The target, an Rrf2 family transcriptional regulator from a Planctomycetota bacterium: MKIKQATAYALHATMYMVRHMTQLPATVKTIARAESIPSKYLAKIFRQLAGAGLIRAASPRGKGYIFARDPEDISILEIFEAIEGGPLFDDCFMRHCQCGGTPENCGIYSAWREAMSKVTDHLAATNLVTAAWDHLPHRFDELPSNA

The starting design, a 70-residue minibinder: DEMMRLIADLRRLLRETGGPSPENVERNMPEFRAYFRENNPPLARFADEQLSRLIRVLARMVARQEAAEA

A model of the two together, with the target as the first chain:
């Protein structure tokens, strides 16, 4: 399975926002610099995330972005689908198959769909706060003083 | 860092008010907002809803820390 680079950037940028919620609103420029993401590309990504109702531009204009919903209620599946443009695994993975990719004429179609539903169920069950927390190097109360 | 300091503060407040359950967090939300605004000047400018979102994130992190220590 291969996801778009933009999806990876979206995940890292939104997890940055969770980790730095005290500093929101955050600009695309600030986040792009912190996460080493091309600024123009992140701007496009953020417009897509805003169109999906996950973040929004703060007032007044130019202040940056804030979450539009509680991050605990935003699943990483929602981030994936906002950037990928629809359901994550809605076509046959064998792409060049002439069987039409239906249960009636492809013996692996059901296995493929069952496996992908487990993946999407797991992604739907993982919220952005949980995801962002796993990117911390250590629990803060256990970190070395110079970490 | 600042997030970890806020997590520690909320952990202390939650121990005094009944723990990190969502029900208890929401019951005490006005008092928690007031505490964080008074003790953190940058947060004084947050709208109530945005500050409540931050506090919910902090509470989730407290709950995760306590589960890991149990």
């Amino acid at each position: 399975m291969k996801i778009k680079q933009a999806t990876a950037y979206a995940l890292h940028a939104t997890m940055y926002m969770v980790r730095h919620m005290t500093q929101l609103p955050a600009t695309v420029k600030t986040i792009a610099r912190a996460e080493s993401i091309p600024s123009k590309y992140l701007a496009k990504i953020f417009r897509q995330l805003a169109g999906a109702g996950l973040i929004r531009a703060a007032s007044p204009r130019g202040k940056g972005y804030i979450f539009a919903r509680d991050p605990e209620d935003i699943s990483i599946l929602e981030i994936f689908e906002a950037i990928e443009g629809g359901p994550l695994f809605d076509d046959c993975f064998m792409r060049h198959c002439q069987c039409g990719g239906t249960p009636e004429n492809c013996g692996i179609y059901s296995a493929w769909r069952e496996a992908m539903s487990k993946v999407t169920d797991h992604l739907a069950a993982t919220n952005l706060v949980t995801a962002a927390w796993d990117h911390l190097p250590h629990r803060f109360d256990e970190l070395p003083s110079n970490a | 860092d600042e997030m970890m300091r806020l997590i520690a503060d909320l952990r202390r407040l939650l121990r005094e008010t009944g723990g990190p359950s969502p029900e208890n967090v929401e019951r005490n939300m006005p008092e928690f907002r007031a505490y964080f605004r008074e003790n953190n000047p940058p947060l004084a400018r947050f709208a109530d809803e945005q500050l409540s979102r931050l506090i919910r994130v902090l509470a989730r992190m407290v709950a995760r820390q306590e589960a890991a220590e149990a």

The site combines nonpolar surface with acidic side chains. Target M21, P71 and V129 form a hydrophobic patch, with T22, I66 and W133 offering further surface to pack against, while D70, E72 and D134 supply negative charge. All structures and binding effects described here are inferred by computation, and none has been measured.

The binder meets this site mainly through its third helix. Binder L54 and V57 cover the patch, Q50 rests on target I66, and M61 and Q65 lie against target W133. Binder R53 and R56 form salt bridges with target D70, R60 with target E72, and R64 with target D134. Outside this helix, binder E2, L43 and F46 gather around target T22. Each variant makes its swaps in the running best, initially the starting design, and is compared with it.

The variant M3A/E49V scores far below the starting design. Binder M3, in the first helix, grazes target V18, R19, M21 and T22, and alanine has much less reach. Binder E49, in the third helix, sits near the like charge of target D70, so valine might relieve a repulsion. Yet the variant cannot be placed reliably on the target, leaving no new contacts to show which swap is responsible.

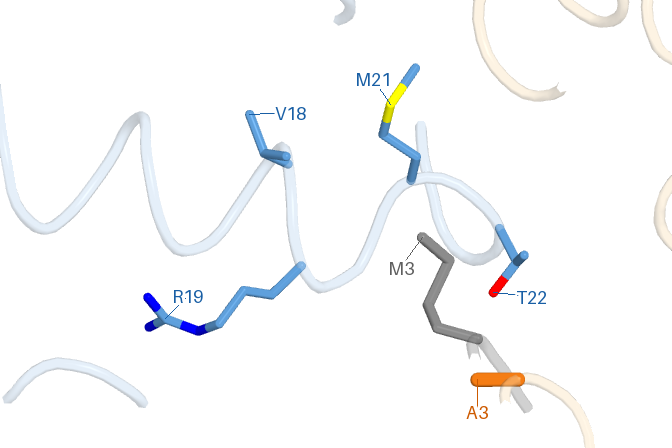
Binder swap M3A beside target V18, R19, M21 and T22, with the old side chain in gray, the new one in orange and target residues in blue. Here and below, any dashes link polar atoms that lie close in one sampled model; the text follows the consensus of the predictions, so the two can differ.

With D1A/M3L/Q65D, the modelled interface deteriorates sharply. Binder D1 has no lasting target contact, and leucine keeps position 3 nonpolar while changing its shape. Aspartate at 65 puts a short, charged group where glutamine lay against target W133. That may be a poor match for an aromatic ring, but no dependable binding mode emerges to confirm it.

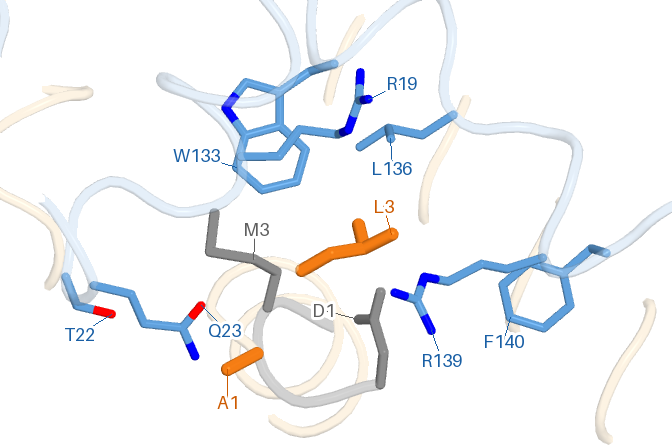
Binder swaps M3L and D1A, shown with target R19, T22, Q23 and W133.

The swaps R56N/R64V/E69F, all in the third helix, are expected to reduce affinity greatly. Neither asparagine nor valine can replace the salt bridges from binder R56 to target D70 and from binder R64 to target D134. Because binder E69 has no regular partner, the missing arginines are the likelier reason that the model no longer settles on a complex.

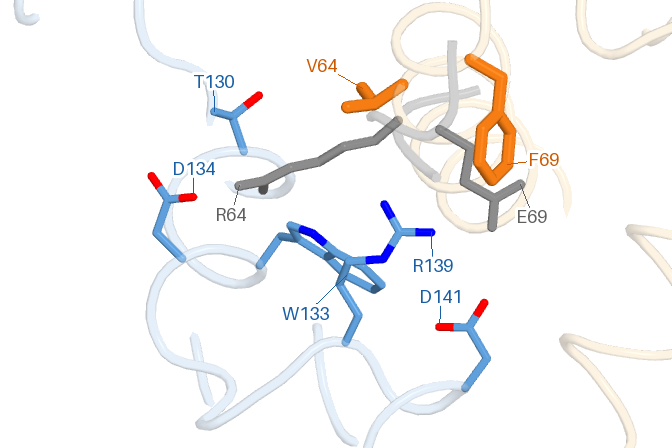
Binder swaps R64V and E69F with target T130, W133, D134, R139 and D141.

For R45Q/R53Y/R64I, the modelled interaction gets much weaker. Binder R45 is a loop residue without a consistent contact, but R53 lies along target A68, R69 and D70, pairs with the D70 carboxylate and hydrogen-bonds to the backbone of target F67 and A68. Arginine suits this spot because it combines charge and hydrogen-bond donors on a flexible stem, which tyrosine cannot imitate. The bridge from binder R64 goes too, so the variant's uncertain placement may reflect either loss.

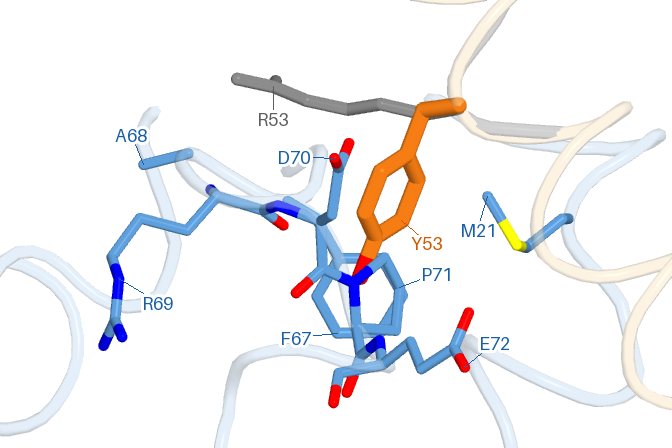
Binder swap R53Y beside target M21 and the stretch from F67 to E72.

Q50W/A68Q scores far below the running best. Binder A68, late in the third helix, does not engage the target, whereas Q50 touches target I66 on a strand. Tryptophan could in principle cover an isoleucine well, but no reliable arrangement is found. The ring may not fit there, although the two swaps are not tested apart.

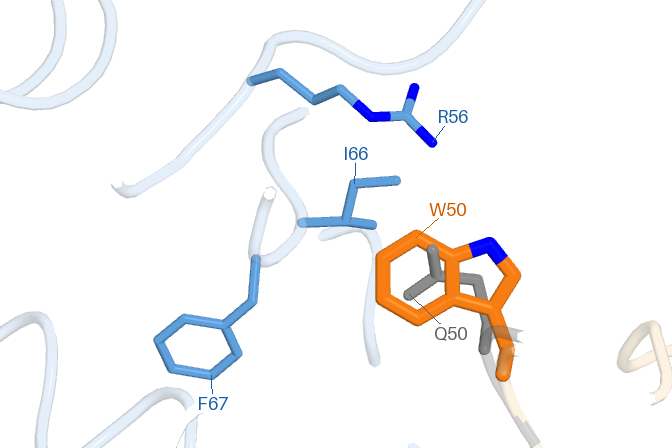
Binder swap Q50W with target R56, I66 and F67.

Combining F46H/R64F makes the modelled interface deteriorate severely. Histidine offers target T22 a smaller, more polar ring than binder F46 does. Phenylalanine at 64 might stack on target W133, but it cannot pair with target D134 as arginine does. The binder's position becomes too uncertain to show any such compensation.

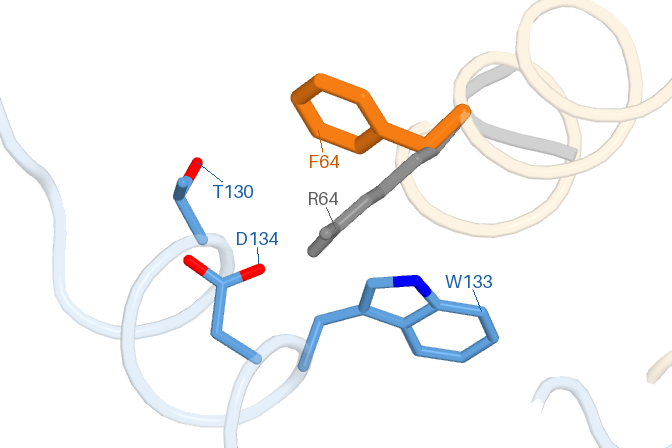
Binder swap R64F beside target T130, W133 and D134.

The pair Q50W/R53I is expected to reduce affinity by a wide margin. The bulky ring returns at the position facing target I66, now with an isoleucine whose side chain can supply neither the hydrogen bonds nor the salt bridge of binder R53. Again the model finds no convincing complex, suggesting that added hydrophobicity is a poor substitute for these polar contacts.

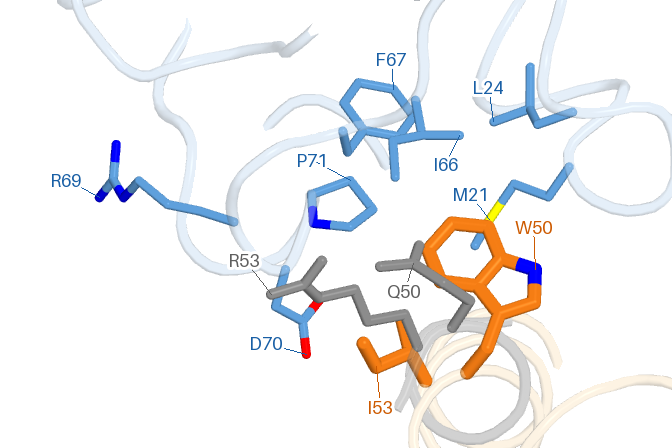
Binder swaps R53I and Q50W with target M21, I66, F67, R69 and D70.

With D1S/M61R/Q65R, the modelled interaction becomes far weaker. Binder M61 and Q65 both lean on target W133, while the terminal D1 has no firm contact. Arginine can lie favorably over tryptophan, but these swaps crowd positive charge around binder R60 and R64 and remove a nonpolar methionine. Either effect could explain why the variant has no well-defined place on the target.

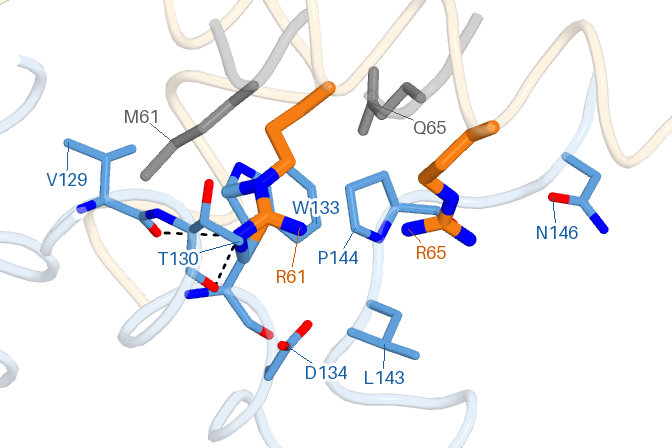
Binder swaps M61R and Q65R with target V129, T130, W133 and D134.

The variant V57D/R60Q scores far below the running best. Binder V57 sits against target M21, P71 and V129, where an aspartate would have to shed water with no countercharge to repay the cost. Glutamine at 60 also gives up the salt bridge to target E72. Both changes plausibly contribute to the loss of a clear binding mode.

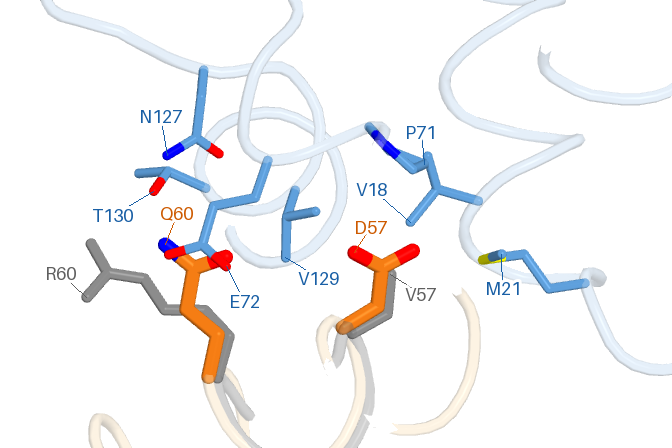
Binder swaps V57D and R60Q with target M21, P71, E72 and V129.

Under R60K/R64F, the modelled interface deteriorates greatly. Lysine preserves the charge facing target E72, though with a different reach and hydrogen-bonding geometry, and phenylalanine again removes the partner of target D134. No trustworthy complex results, so keeping a positive charge at binder position 60 is not enough in this combination.

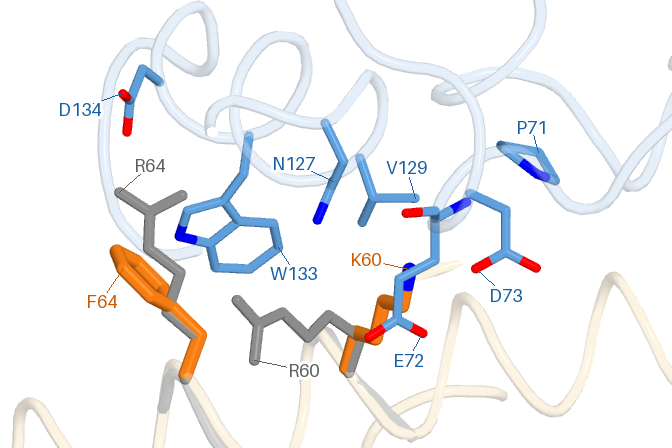
Binder swaps R64F and R60K with target E72, V129, W133 and D134.

L6R/Q50E/R64E is expected to reduce affinity steeply. Binder L6, in the first helix, only brushes target T22, and its replacement is long and charged. Glutamate at 50 puts charge by target I66, while glutamate at 64 would turn attraction to target D134 into repulsion. That reversal is an obvious suspect, but the variant cannot be positioned well enough to tell.

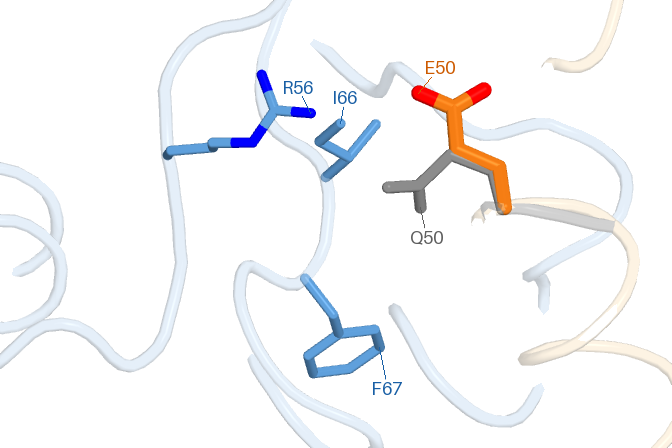
Binder swap Q50E with target R56, I66 and F67.

With P42S/F46W, the modelled interface improves, and this variant replaces the starting design as the running best. Both swaps lie in the loop before the third helix. Binder position 42 stays clear of steady contact, while W46 keeps the contact with target T22 using a larger ring. Binder M3 now settles against target M21, although L43 loses target T22 and R60 loses its packing on target V129. The broader ring or a loop freed of proline could underlie the gain.

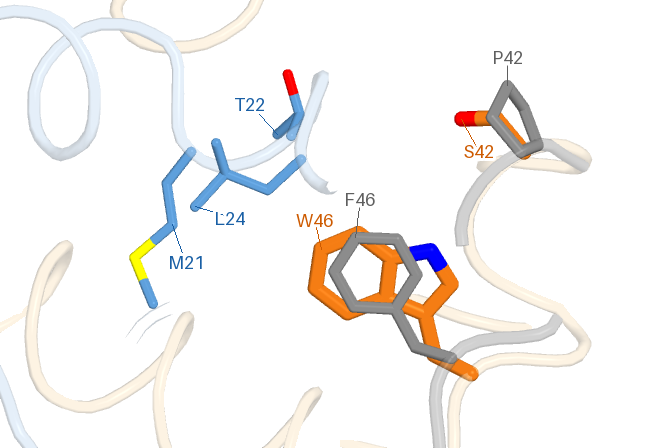
Binder swaps F46W and P42S near target M21, T22 and L24.

A8R/Q65M scores about level with the running best and is not carried forward. Binder position 8, in the first helix, has no stable contact before or after. Methionine at 65 retains target W133 and also reaches target F140. The position thus appears to tolerate a flexible, uncharged replacement, though the extra contact brings no evident net benefit.

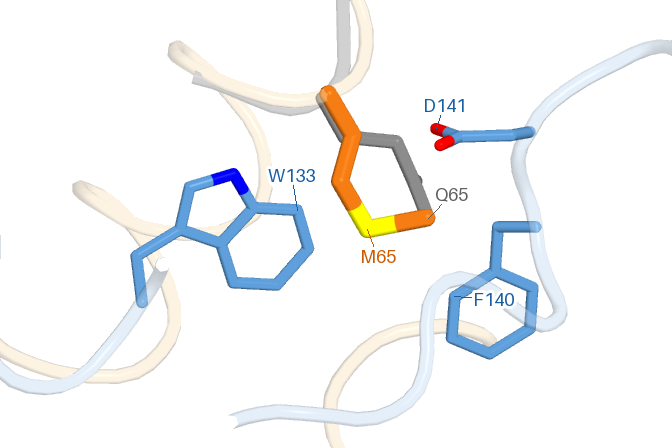
Binder swap Q65M with target W133, F140 and D141.

For M4Q/L6A, the modelled interaction gets stronger, and both swaps are kept. These first-helix residues remain peripheral: position 4 trades a glancing contact with target L136 for one with W133, and position 6 still just skims target T22. The clearer change is at neighboring binder M3, which gains packing against target R19, H20 and T22. The swaps may act indirectly, letting the start of the helix sit more snugly.

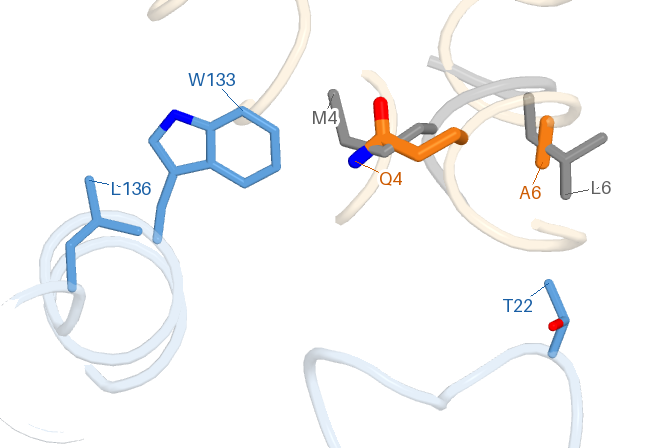
Binder swaps M4Q and L6A with target T22, W133 and L136.

The variant Q50D/R60K scores far below the new running best. Locally it looks attractive, since binder D50 gains a salt bridge to target R56 while still touching I66, and K60 keeps the bridge to target E72 and meets V129. Elsewhere, however, binder W46 loses target T22 and M61 loses target V129. The lost packing may outweigh the new ion pair, whose charges must compete with water.

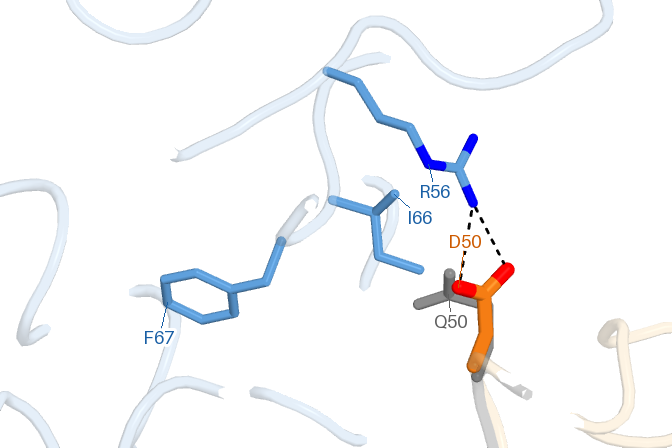
Binder swap Q50D beside target R56, I66 and F67.

The swaps R27A/N28H/P30G are expected to enhance affinity, and they join the running best. All lie in the binder's second helix, and none makes a persistent target contact in either form. The contacts do not explain this result; an effect on the binder's own fold is possible.

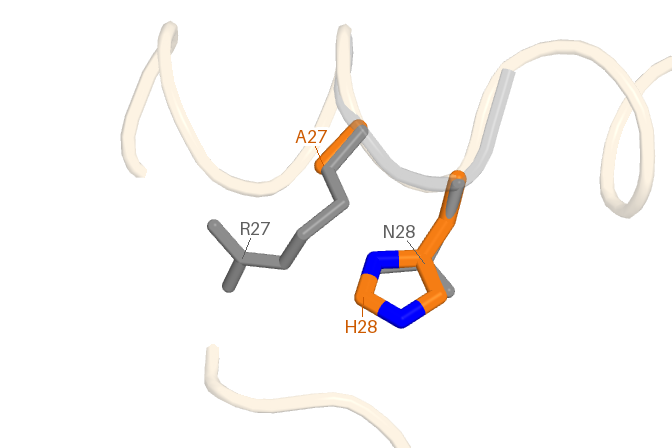
Binder swaps R27A and N28H, with no target residue near enough to be drawn.

With E2R/Q50L, the modelled interface deteriorates heavily, and the running best stands. Binder E2 had packed against and hydrogen-bonded to target T22, whereas R2 lies on target W133 and bonds to its backbone. Position 50 leaves target I66 for V18 and R19. These new partners reflect a different binding orientation, which suggests that one or both original residues help hold the binder in register.

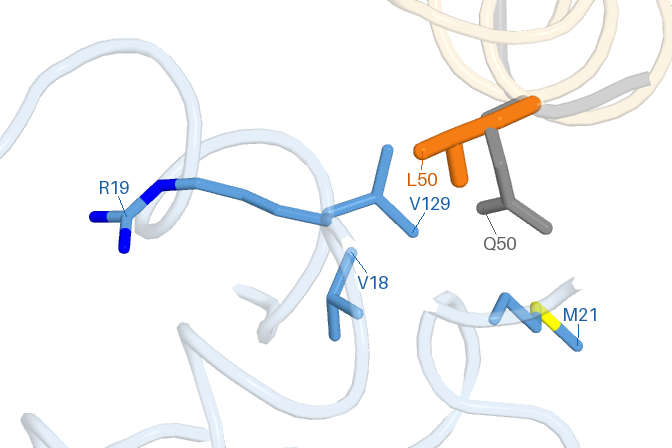
Binder swap Q50L with target V18, R19, M21 and V129.

The best design overall carries M4Q/L6A/R27A/N28H/P30G/P42S/F46W. It scores far above the starting design, and its interface is predicted with confidence.

Its sequence is: DEMQRAIADLRRLLRETGGPSPENVEAHMGEFRAYFRENNPSLARWADEQLSRLIRVLARMVARQEAAEA

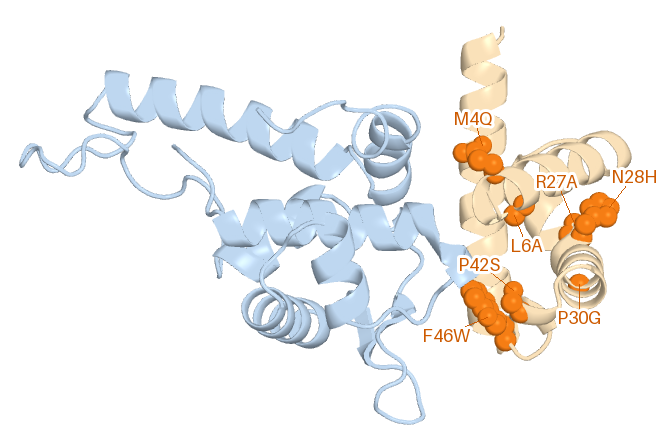
The whole final complex, with the target in pale blue, the binder in pale orange and side chains that differ from the start as orange spheres.

Against this target, the predictions favor a helix that combines nonpolar packing with well-placed arginines. Binder L54, V57 and M61 supply hydrophobic side chains for the surface formed by target M21, T22, P71, V129 and W133. Binder R53 engages the target backbone at F67 and A68 and shares D70 with binder R56, while R60 pairs with target E72, and R64 both covers target W133 and pairs with D134. Glutamine is favored at binder position 50, and either glutamine or methionine serves at 65. Around target T22, the preferred arrangement has a hydrogen-bonding E2, a closely packed M3 and a large aromatic residue at 46.

The predictions disfavor variants that replace the interface arginines, put charge at binder positions 57, 61 or 65, or exchange E2, M3 or Q50, although swaps always come in groups and individual blame remains an inference. The modelled gains come from the first helix, the second helix and the loop that follows it, with the third helix left intact.